# Fitting a nanobody to an integron gene cassette protein

The target is a bacterial integron gene cassette protein, or possibly one domain of it.

Target sequence: MRNLYTKSLEADIRQACNAAGASEPERNRDGILETTLADGETTVVIVPDEALRLVFKQDGKVTGTAALTGHMASPVMIALLLENANI

The site combines a strand running from Val62 to Leu68, a loop carrying Thr69 and Met72, a helix bearing Met77, Leu80 and Leu81, and the chain's end at Ile87. The binder is a 125-residue nanobody, initially without a confidently modelled pose.

Starting sequence: QVQLVESGGGSVQAGGSLRLSCAASGQTSSIKVVGWFRQAPGKEREGVAALITSGGVTYYADSVKGRFTVSLDNAKNTVYLQMNSLKPEDTALYYCAAALSIRIRFLRPESYAYWGQGTQVTVSA

Modelled complex:
């Protein structure tokens, strides 16, 4: 199974999750990182694509999606989005 | 200091498309985030989409993801909301809003300092 994340991107994601008070991200069956936000109810699927996509879910249902491109896919911006997971 | 004017609303049948425009004037360089919101009769105003004006970040509510696209034309100081595959549930008064900081909750109305007057979108079955 291919690693979908560069070493630096994965480190940035883990740093952002820690800064936002989210759980340590774990890979799902497809090798995609998932985390649970500080509210304990929101999960976020972090998909590396042409943009870094954050897919927010509550009760198994997608509630929103953010996309970050270029330098905006930084640990600070990722953490800010993880902290502002509002509908 | 900042004025926002929406346009492009109208009536369309389900499955159709509309493009809304949000023209900004005044001290437009201070605008850091533009959000689109909607309010249907009897419902609370809800966030639809947002973008950071410096680029690279967009956010969509799940109900519109894949169907709506927010974009910016810097030369015209205008933000667009392209609405495709419209459903009757999309019927609402649509507002654009501007925030002066990126440290906000992007789909929360209280995060935004400036608001347009709204443009009506009606989608018939």

Every structure here is a model, and every verdict on binding is a prediction computed from it, not a measurement. Each mutant is compared with the reference, the best design so far. Numbering is sequential along each chain, and residues belong to the nanobody unless assigned to the target.

## 1. I104Y

What does an aromatic ring do at CDR3 position 104?

Result: I104Y is predicted to be harmful. Neither design has a reliable pose, so no contacts explain why.

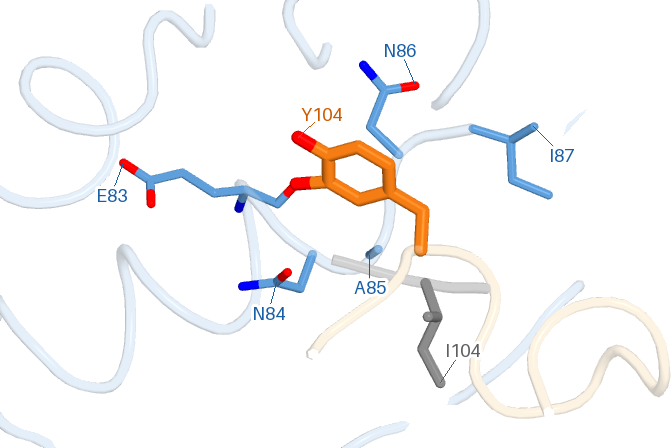
I104Y is shown near target Glu83 to Ile87, with the old binder overlaid on the new pose (old side chain gray, new orange, target blue). The close-ups each come from a single predicted structure, whose polar contacts are dashed; only those that persist from model to model count as bonds in the text.

## 2. I102F and F106N

What if CDR3 gains a ring at 102 and loses one at 106?

Result: The mutant ranks lower. Its placement remains uncertain, and the two effects cannot be separated.

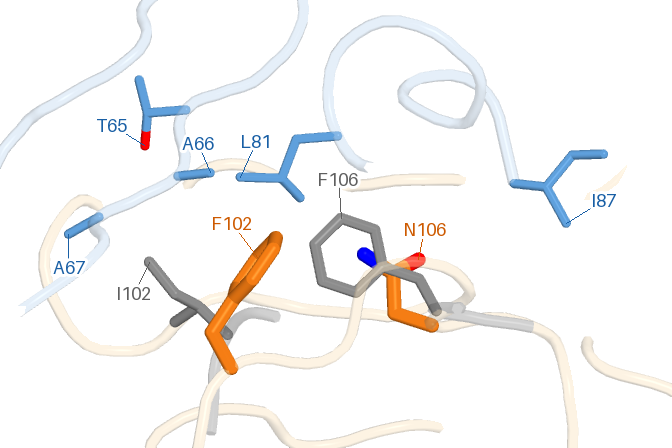
I102F and F106N are overlaid near target Thr65 to Ala67, Leu81 and Ile87.

## 3. I52F

How does phenylalanine compare with isoleucine in CDR2?

Result: I52F is predicted to bind far more tightly and becomes the reference. A confident pose emerges, with Phe52 against target Met72 and Met77. Flexible, nonpolar methionines mould well around aromatic rings, which may anchor the loop.

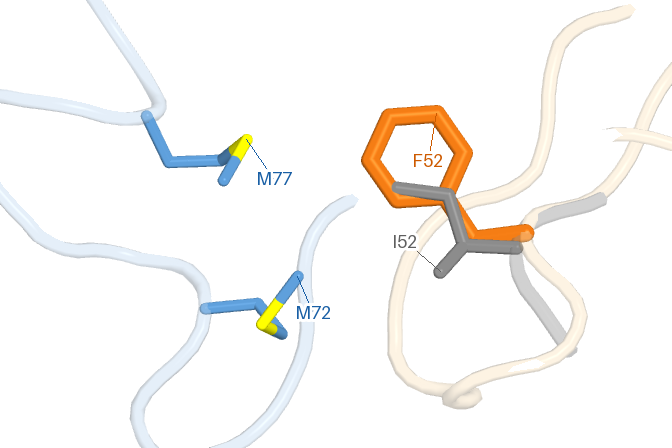
I52F is shown with target Met72 and Met77.

## 4. S54D and G55S

What happens when two small CDR2 residues grow?

Result: The mutant falls far behind in the prediction and loses its defined pose. Ser54 and Gly55 only graze target Met72, so loop shape may matter more than contact.

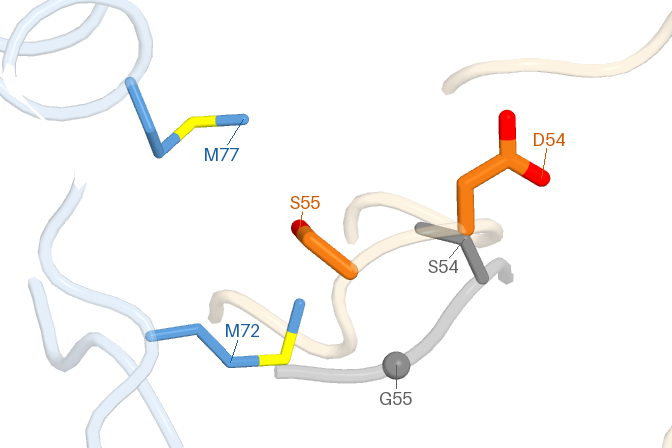
S54D and G55S are shown with target Met72 and Met77.

## 5. I104T and R105N

How do smaller, neutral polar residues fare in CDR3?

Result: The pair is far inferior by the score, with no dependable pose. Both original residues brush target Asn84, and Arg105 also Asn86, but such light contacts hardly explain the loss.

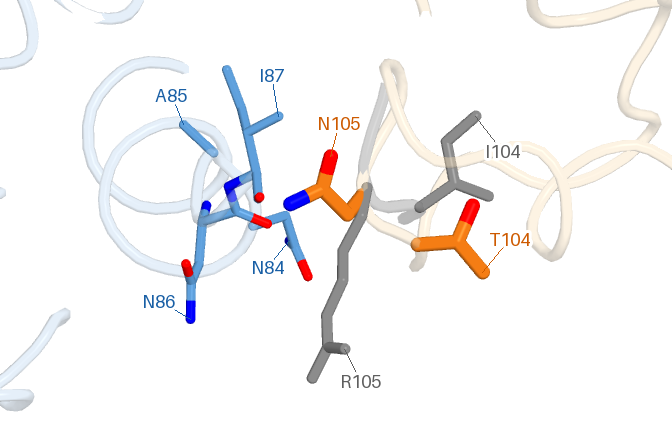
I104T and R105N are overlaid near target Asn84 to Ile87.

## 6. V57A

What follows from trimming this CDR2 valine?

Result: V57A is predicted to be very harmful. Val57 nestles against target Met72 and Leu81; alanine probably leaves a hydrophobic gap, and the pose becomes uncertain.

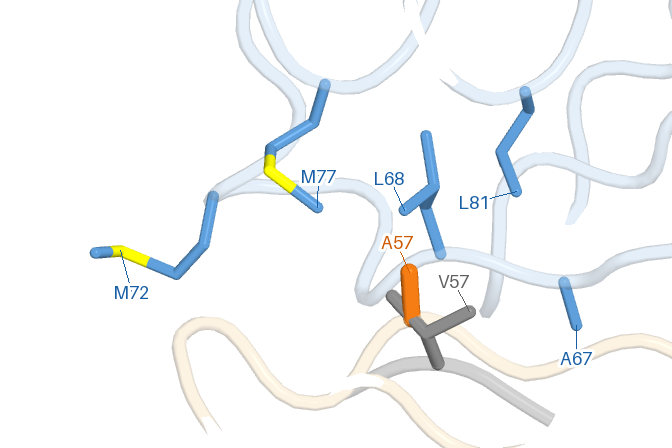
V57A is shown with target Leu68, Met72, Met77 and Leu81.

## 7. Y59H and R105F

What about histidine after CDR2's Thr58, with phenylalanine in CDR3?

Result: The mutant ranks far lower and has no settled pose. Tyr59 covers target Phe56 and Gly64 to Ala66, while Arg105 grazes target Asn84 and Asn86. Either mutation could be responsible.

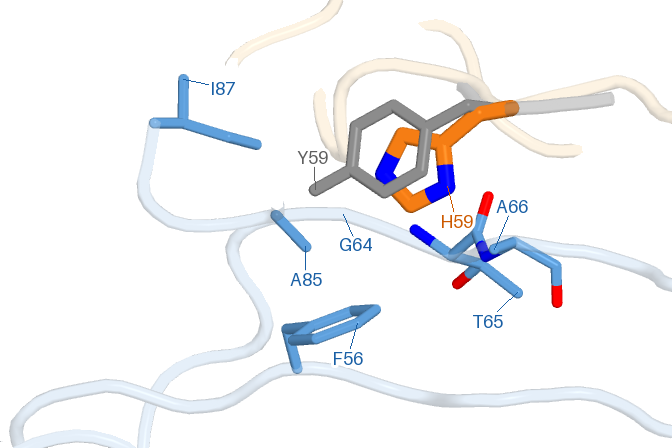
Y59H is overlaid near target Phe56 and Gly64 to Ala66.

## 8. F106P

What does proline do within CDR3?

Result: F106P is predicted to bind far more weakly. Phe106 rests on target Leu81. Proline removes that aromatic surface and constrains the backbone, and either could explain why no confident pose remains.

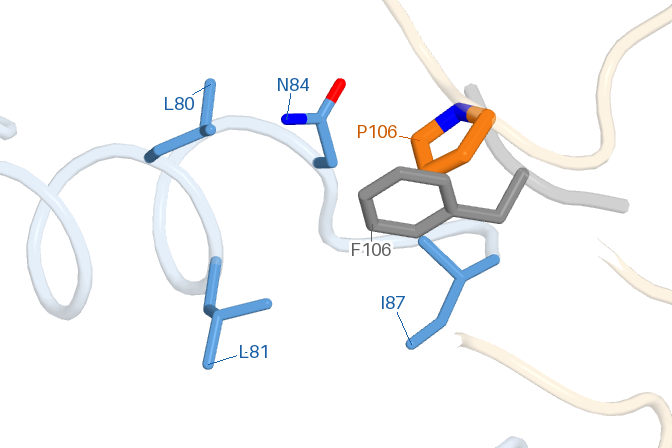
F106P is shown with target Leu80, Leu81, Asn84 and Ile87.

## 9. I102E

How does a charge compare with a hydrophobic residue in CDR3?

Result: I102E comes out ahead in the prediction and becomes the reference. Ile102 presses on target Met77 and Leu80, whereas Glu102 only skims these and Met72. Tyr59 also leaves target Phe56. The contacts do not explain the gain.

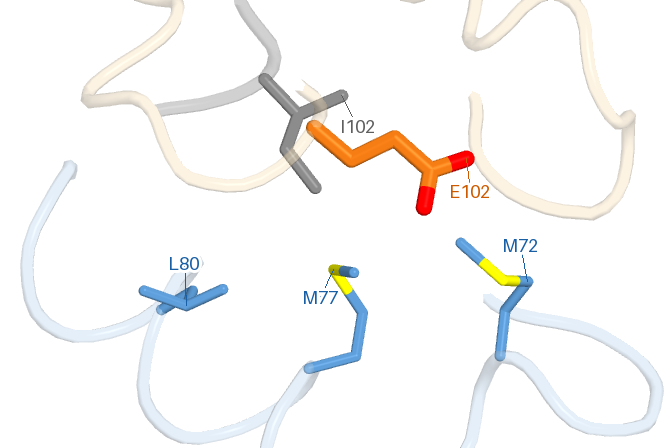
I102E is shown with target Met72, Met77 and Leu80.

## 10. T58E

What does glutamate do at CDR2 position 58?

Result: T58E ranks lower. Both residues form a backbone-to-backbone hydrogen bond with target Ala67, and Tyr59 regains target Phe56, leaving the decline unexplained.

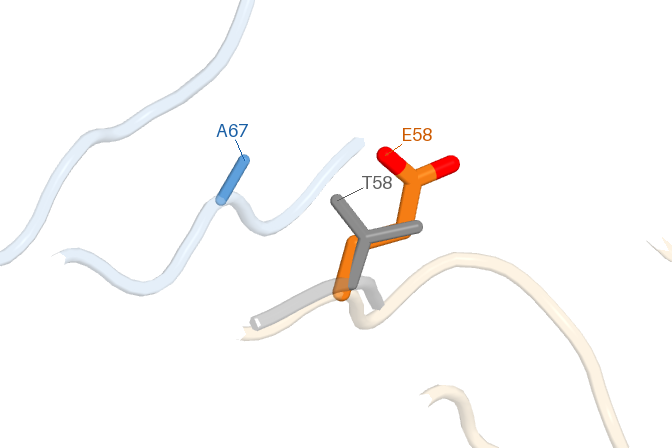
T58E is shown with target Ala67.

## 11. Y59D and L107V

What if position 59 turns acidic while CDR3's Leu107 shortens?

Result: The pair is predicted to be very harmful, and the pose is no longer reliable. In the reference, Tyr59 lies over target Gly64 to Ala66 and Leu107 meets target Ile87, so either site could be involved.

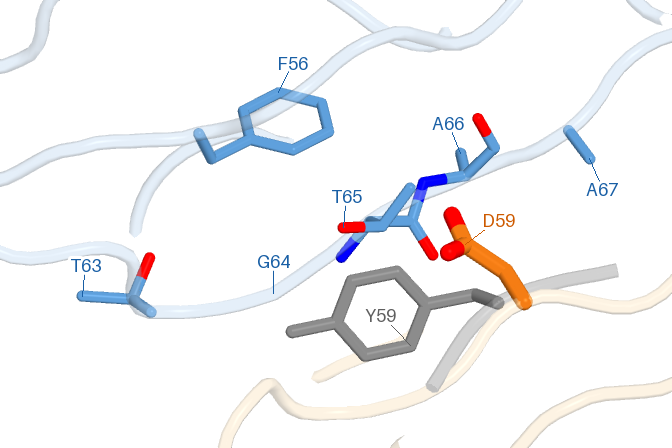
Y59D is overlaid near target Gly64 to Ala66.

## 12. L107V

What does the valine do alone?

Result: L107V is predicted to be harmless, and the reference stands. Valine still meets target Ile87. Phe52 gains target Leu80 and Arg105 gains target Asn86, while Val57 loses target Met72 and Arg108 loses target Ile87. This implicates Y59D in the previous mutant.

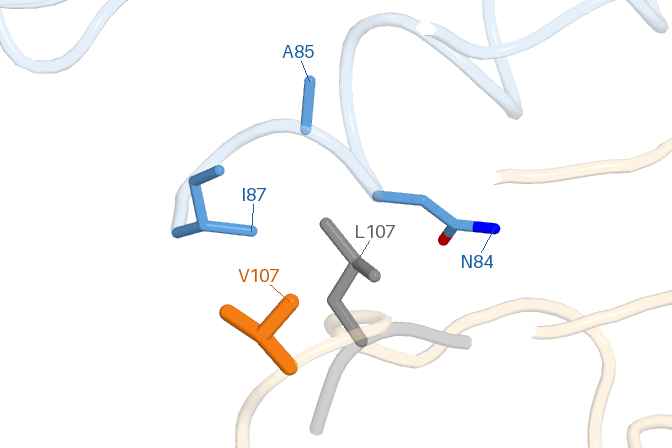
L107V is shown with target Asn84, Ala85 and Ile87.

## 13. Y59K

And a positive charge at 59?

Result: Y59K is far inferior by the score, without a trustworthy pose. Target Gly64 and Ala66 offer a low, flat surface that probably suits tyrosine's ring better than a flexible, charged chain.

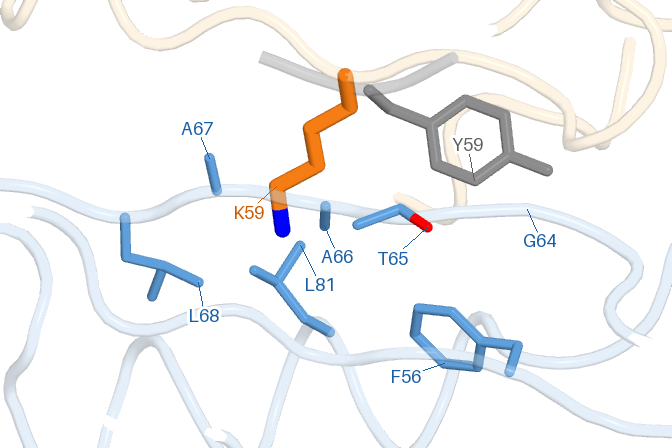
Y59K is overlaid near target Phe56 and Gly64 to Leu68.

## 14. G56Q and V57I

How does extra bulk in CDR2 fare?

Result: The mutant comes out behind in the prediction. Gln56 keeps glycine's backbone hydrogen bond to target Thr69 and reaches target Met77. Ile57 retains target Met77 and Leu81 but swaps Met72 for Leu68. Neither mutation can be singled out.

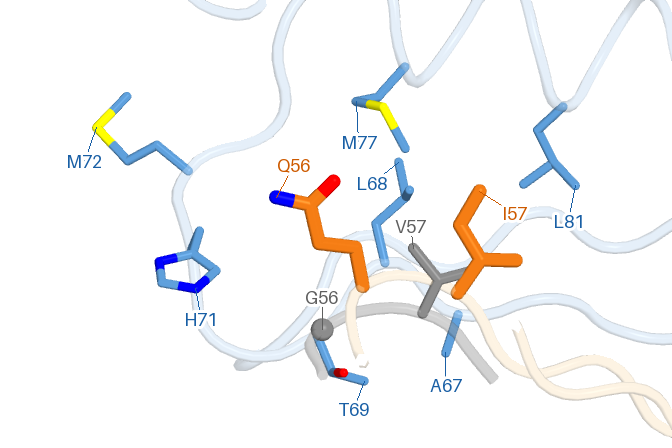
G56Q and V57I are shown with target Leu68, Thr69, Met72, Met77 and Leu81.

## 15. T58E and L107V

What do these two mutations do together?

Result: The pair is predicted to be helpful, although neither helps alone, and both enter the reference. Glu58 keeps the backbone bond to target Ala67, and Val107 stays on target Ile87. Val57 loses target Leu81 and Arg108 loses target Ile87, so the contacts offer no reason for the gain.

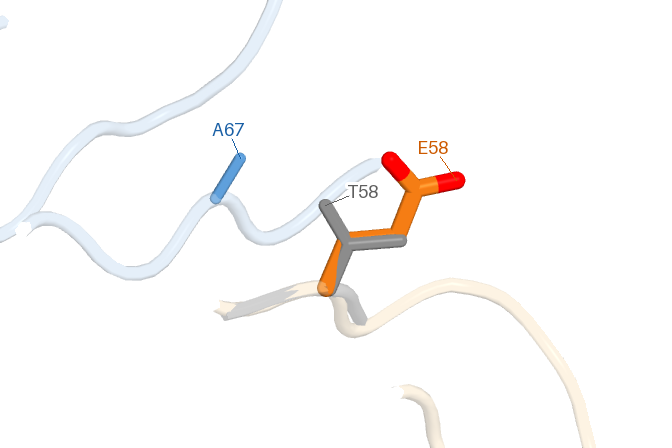
T58E is shown with target Ala67.

## 16. R108L

What if this CDR3 arginine becomes hydrophobic?

Result: R108L ranks about level, and the reference stands. Neither side chain steadily touches the target, which may explain the tolerance. Val57 regains target Leu81, while Arg105 leaves target Asn84.

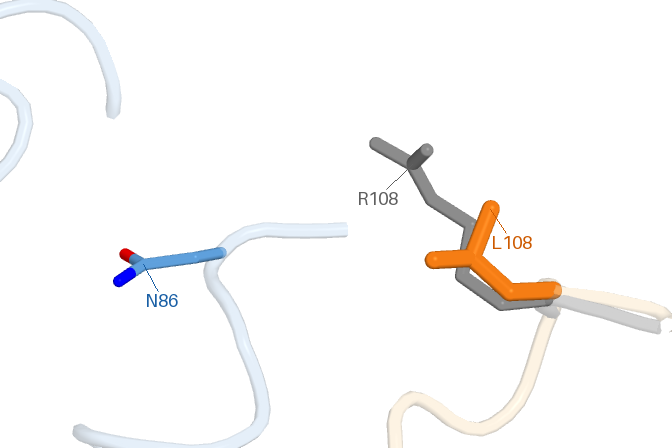
R108L is shown with target Asn86.

## 17. G56E

How does glutamate compare with CDR2's glycine at 56?

Result: G56E is predicted to bind more weakly. The backbone bond to target Thr69 survives, Glu56 and Gly55 add hydrogen bonds there, and Val57 and Arg108 gain contacts. However, Phe52 and Val57 both lose target Met72, perhaps because the loop shifts without glycine.

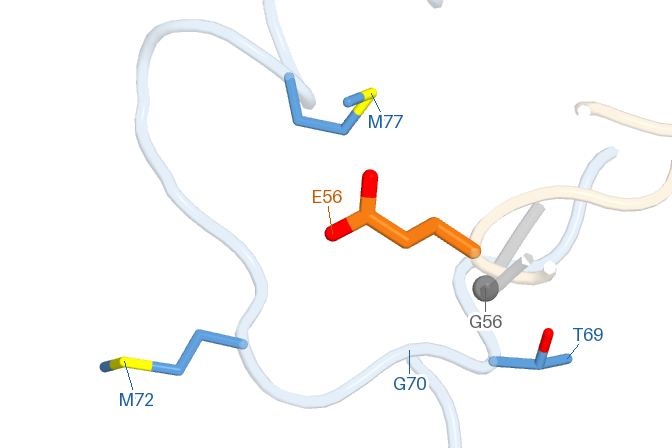
G56E is shown with target Thr69, Gly70, Met72 and Met77.

## 18. G56P

And proline at the same position?

Result: G56P ranks far lower, with no convincing pose. Gly56 pairs with the backbone of target Thr69, and rigid proline, lacking an amide hydrogen, may disrupt that arrangement. All replacements tried here fit a need for glycine's flexibility.

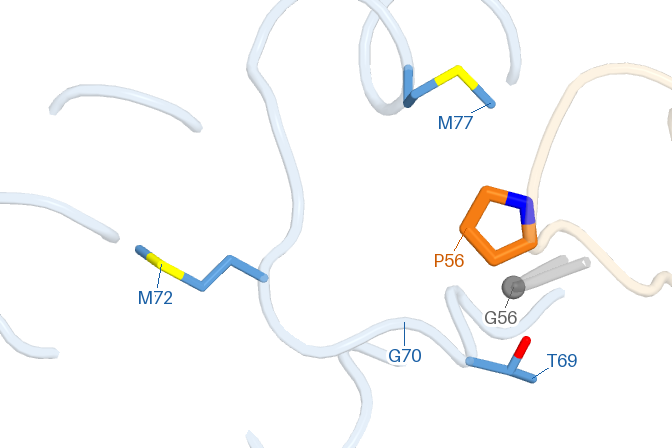
G56P is shown with target Thr69, Gly70, Met72 and Met77.

## 19. Y59S

What about a hydroxyl without the ring at 59?

Result: Y59S is predicted to be very harmful, and the pose becomes uncertain. Serine is presumably too small to cover target Gly64 to Ala66. Like histidine, aspartate and lysine, it lacks tyrosine's broad, largely nonpolar face.

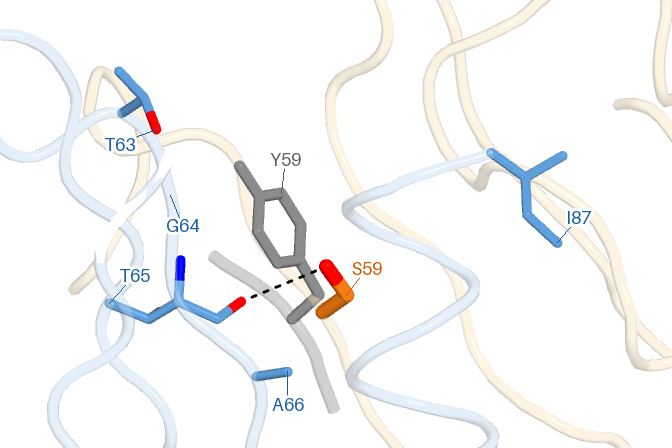
Y59S is overlaid near target Thr63 to Ala66 and Ile87.

## What this target wants

The best design, mutant 15, carries I52F, T58E, I102E and L107V. It ranks far above the start and has a confidently predicted interface.

Final sequence: QVQLVESGGGSVQAGGSLRLSCAASGQTSSIKVVGWFRQAPGKEREGVAALFTSGGVEYYADSVKGRFTVSLDNAKNTVYLQMNSLKPEDTALYYCAAALSERIRFVRPESYAYWGQGTQVTVSA

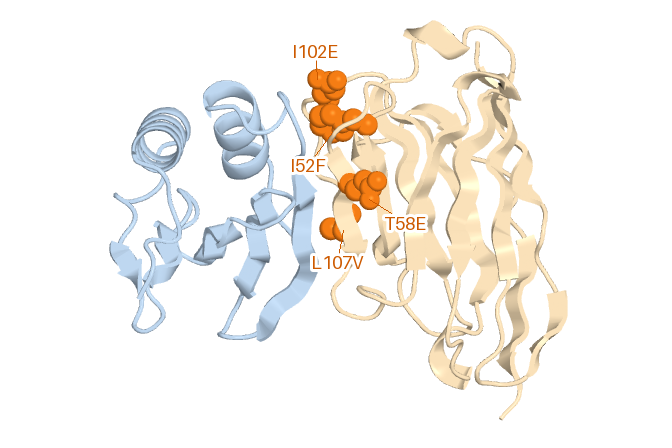
The final complex shows the target in pale blue, the nanobody in pale orange and the mutated side chains as orange spheres.

The predictions favor backbone pairing along the target's strand and adjoining loop: Gly56, Glu58, Tyr60 and Asp62 hydrogen-bond to target Thr69, Ala67, Thr65 and Thr63, respectively. Tyr59 lays its ring over target Gly64 to Ala66. Framework Lys65 touches target Thr65, though it sits near the like charge of target Arg53.

They also favor hydrophobic cover for the helix and its surroundings: aromatic Phe52 and branched Val57 on target Met72 and Met77, Phe106 on target Leu81, and an aliphatic residue at 107 on target Ile87. Arg103, never mutated, contacts target Leu80 and forms a salt bridge with Glu83, while Arg105 rests on target Asn84. Glutamate is favored at 102, but at 58 only alongside Val107.

The predictions argue against replacing Tyr59 or Gly56, shrinking Val57, putting proline at 106, or making the paired changes tried at 54–55 and 104–105.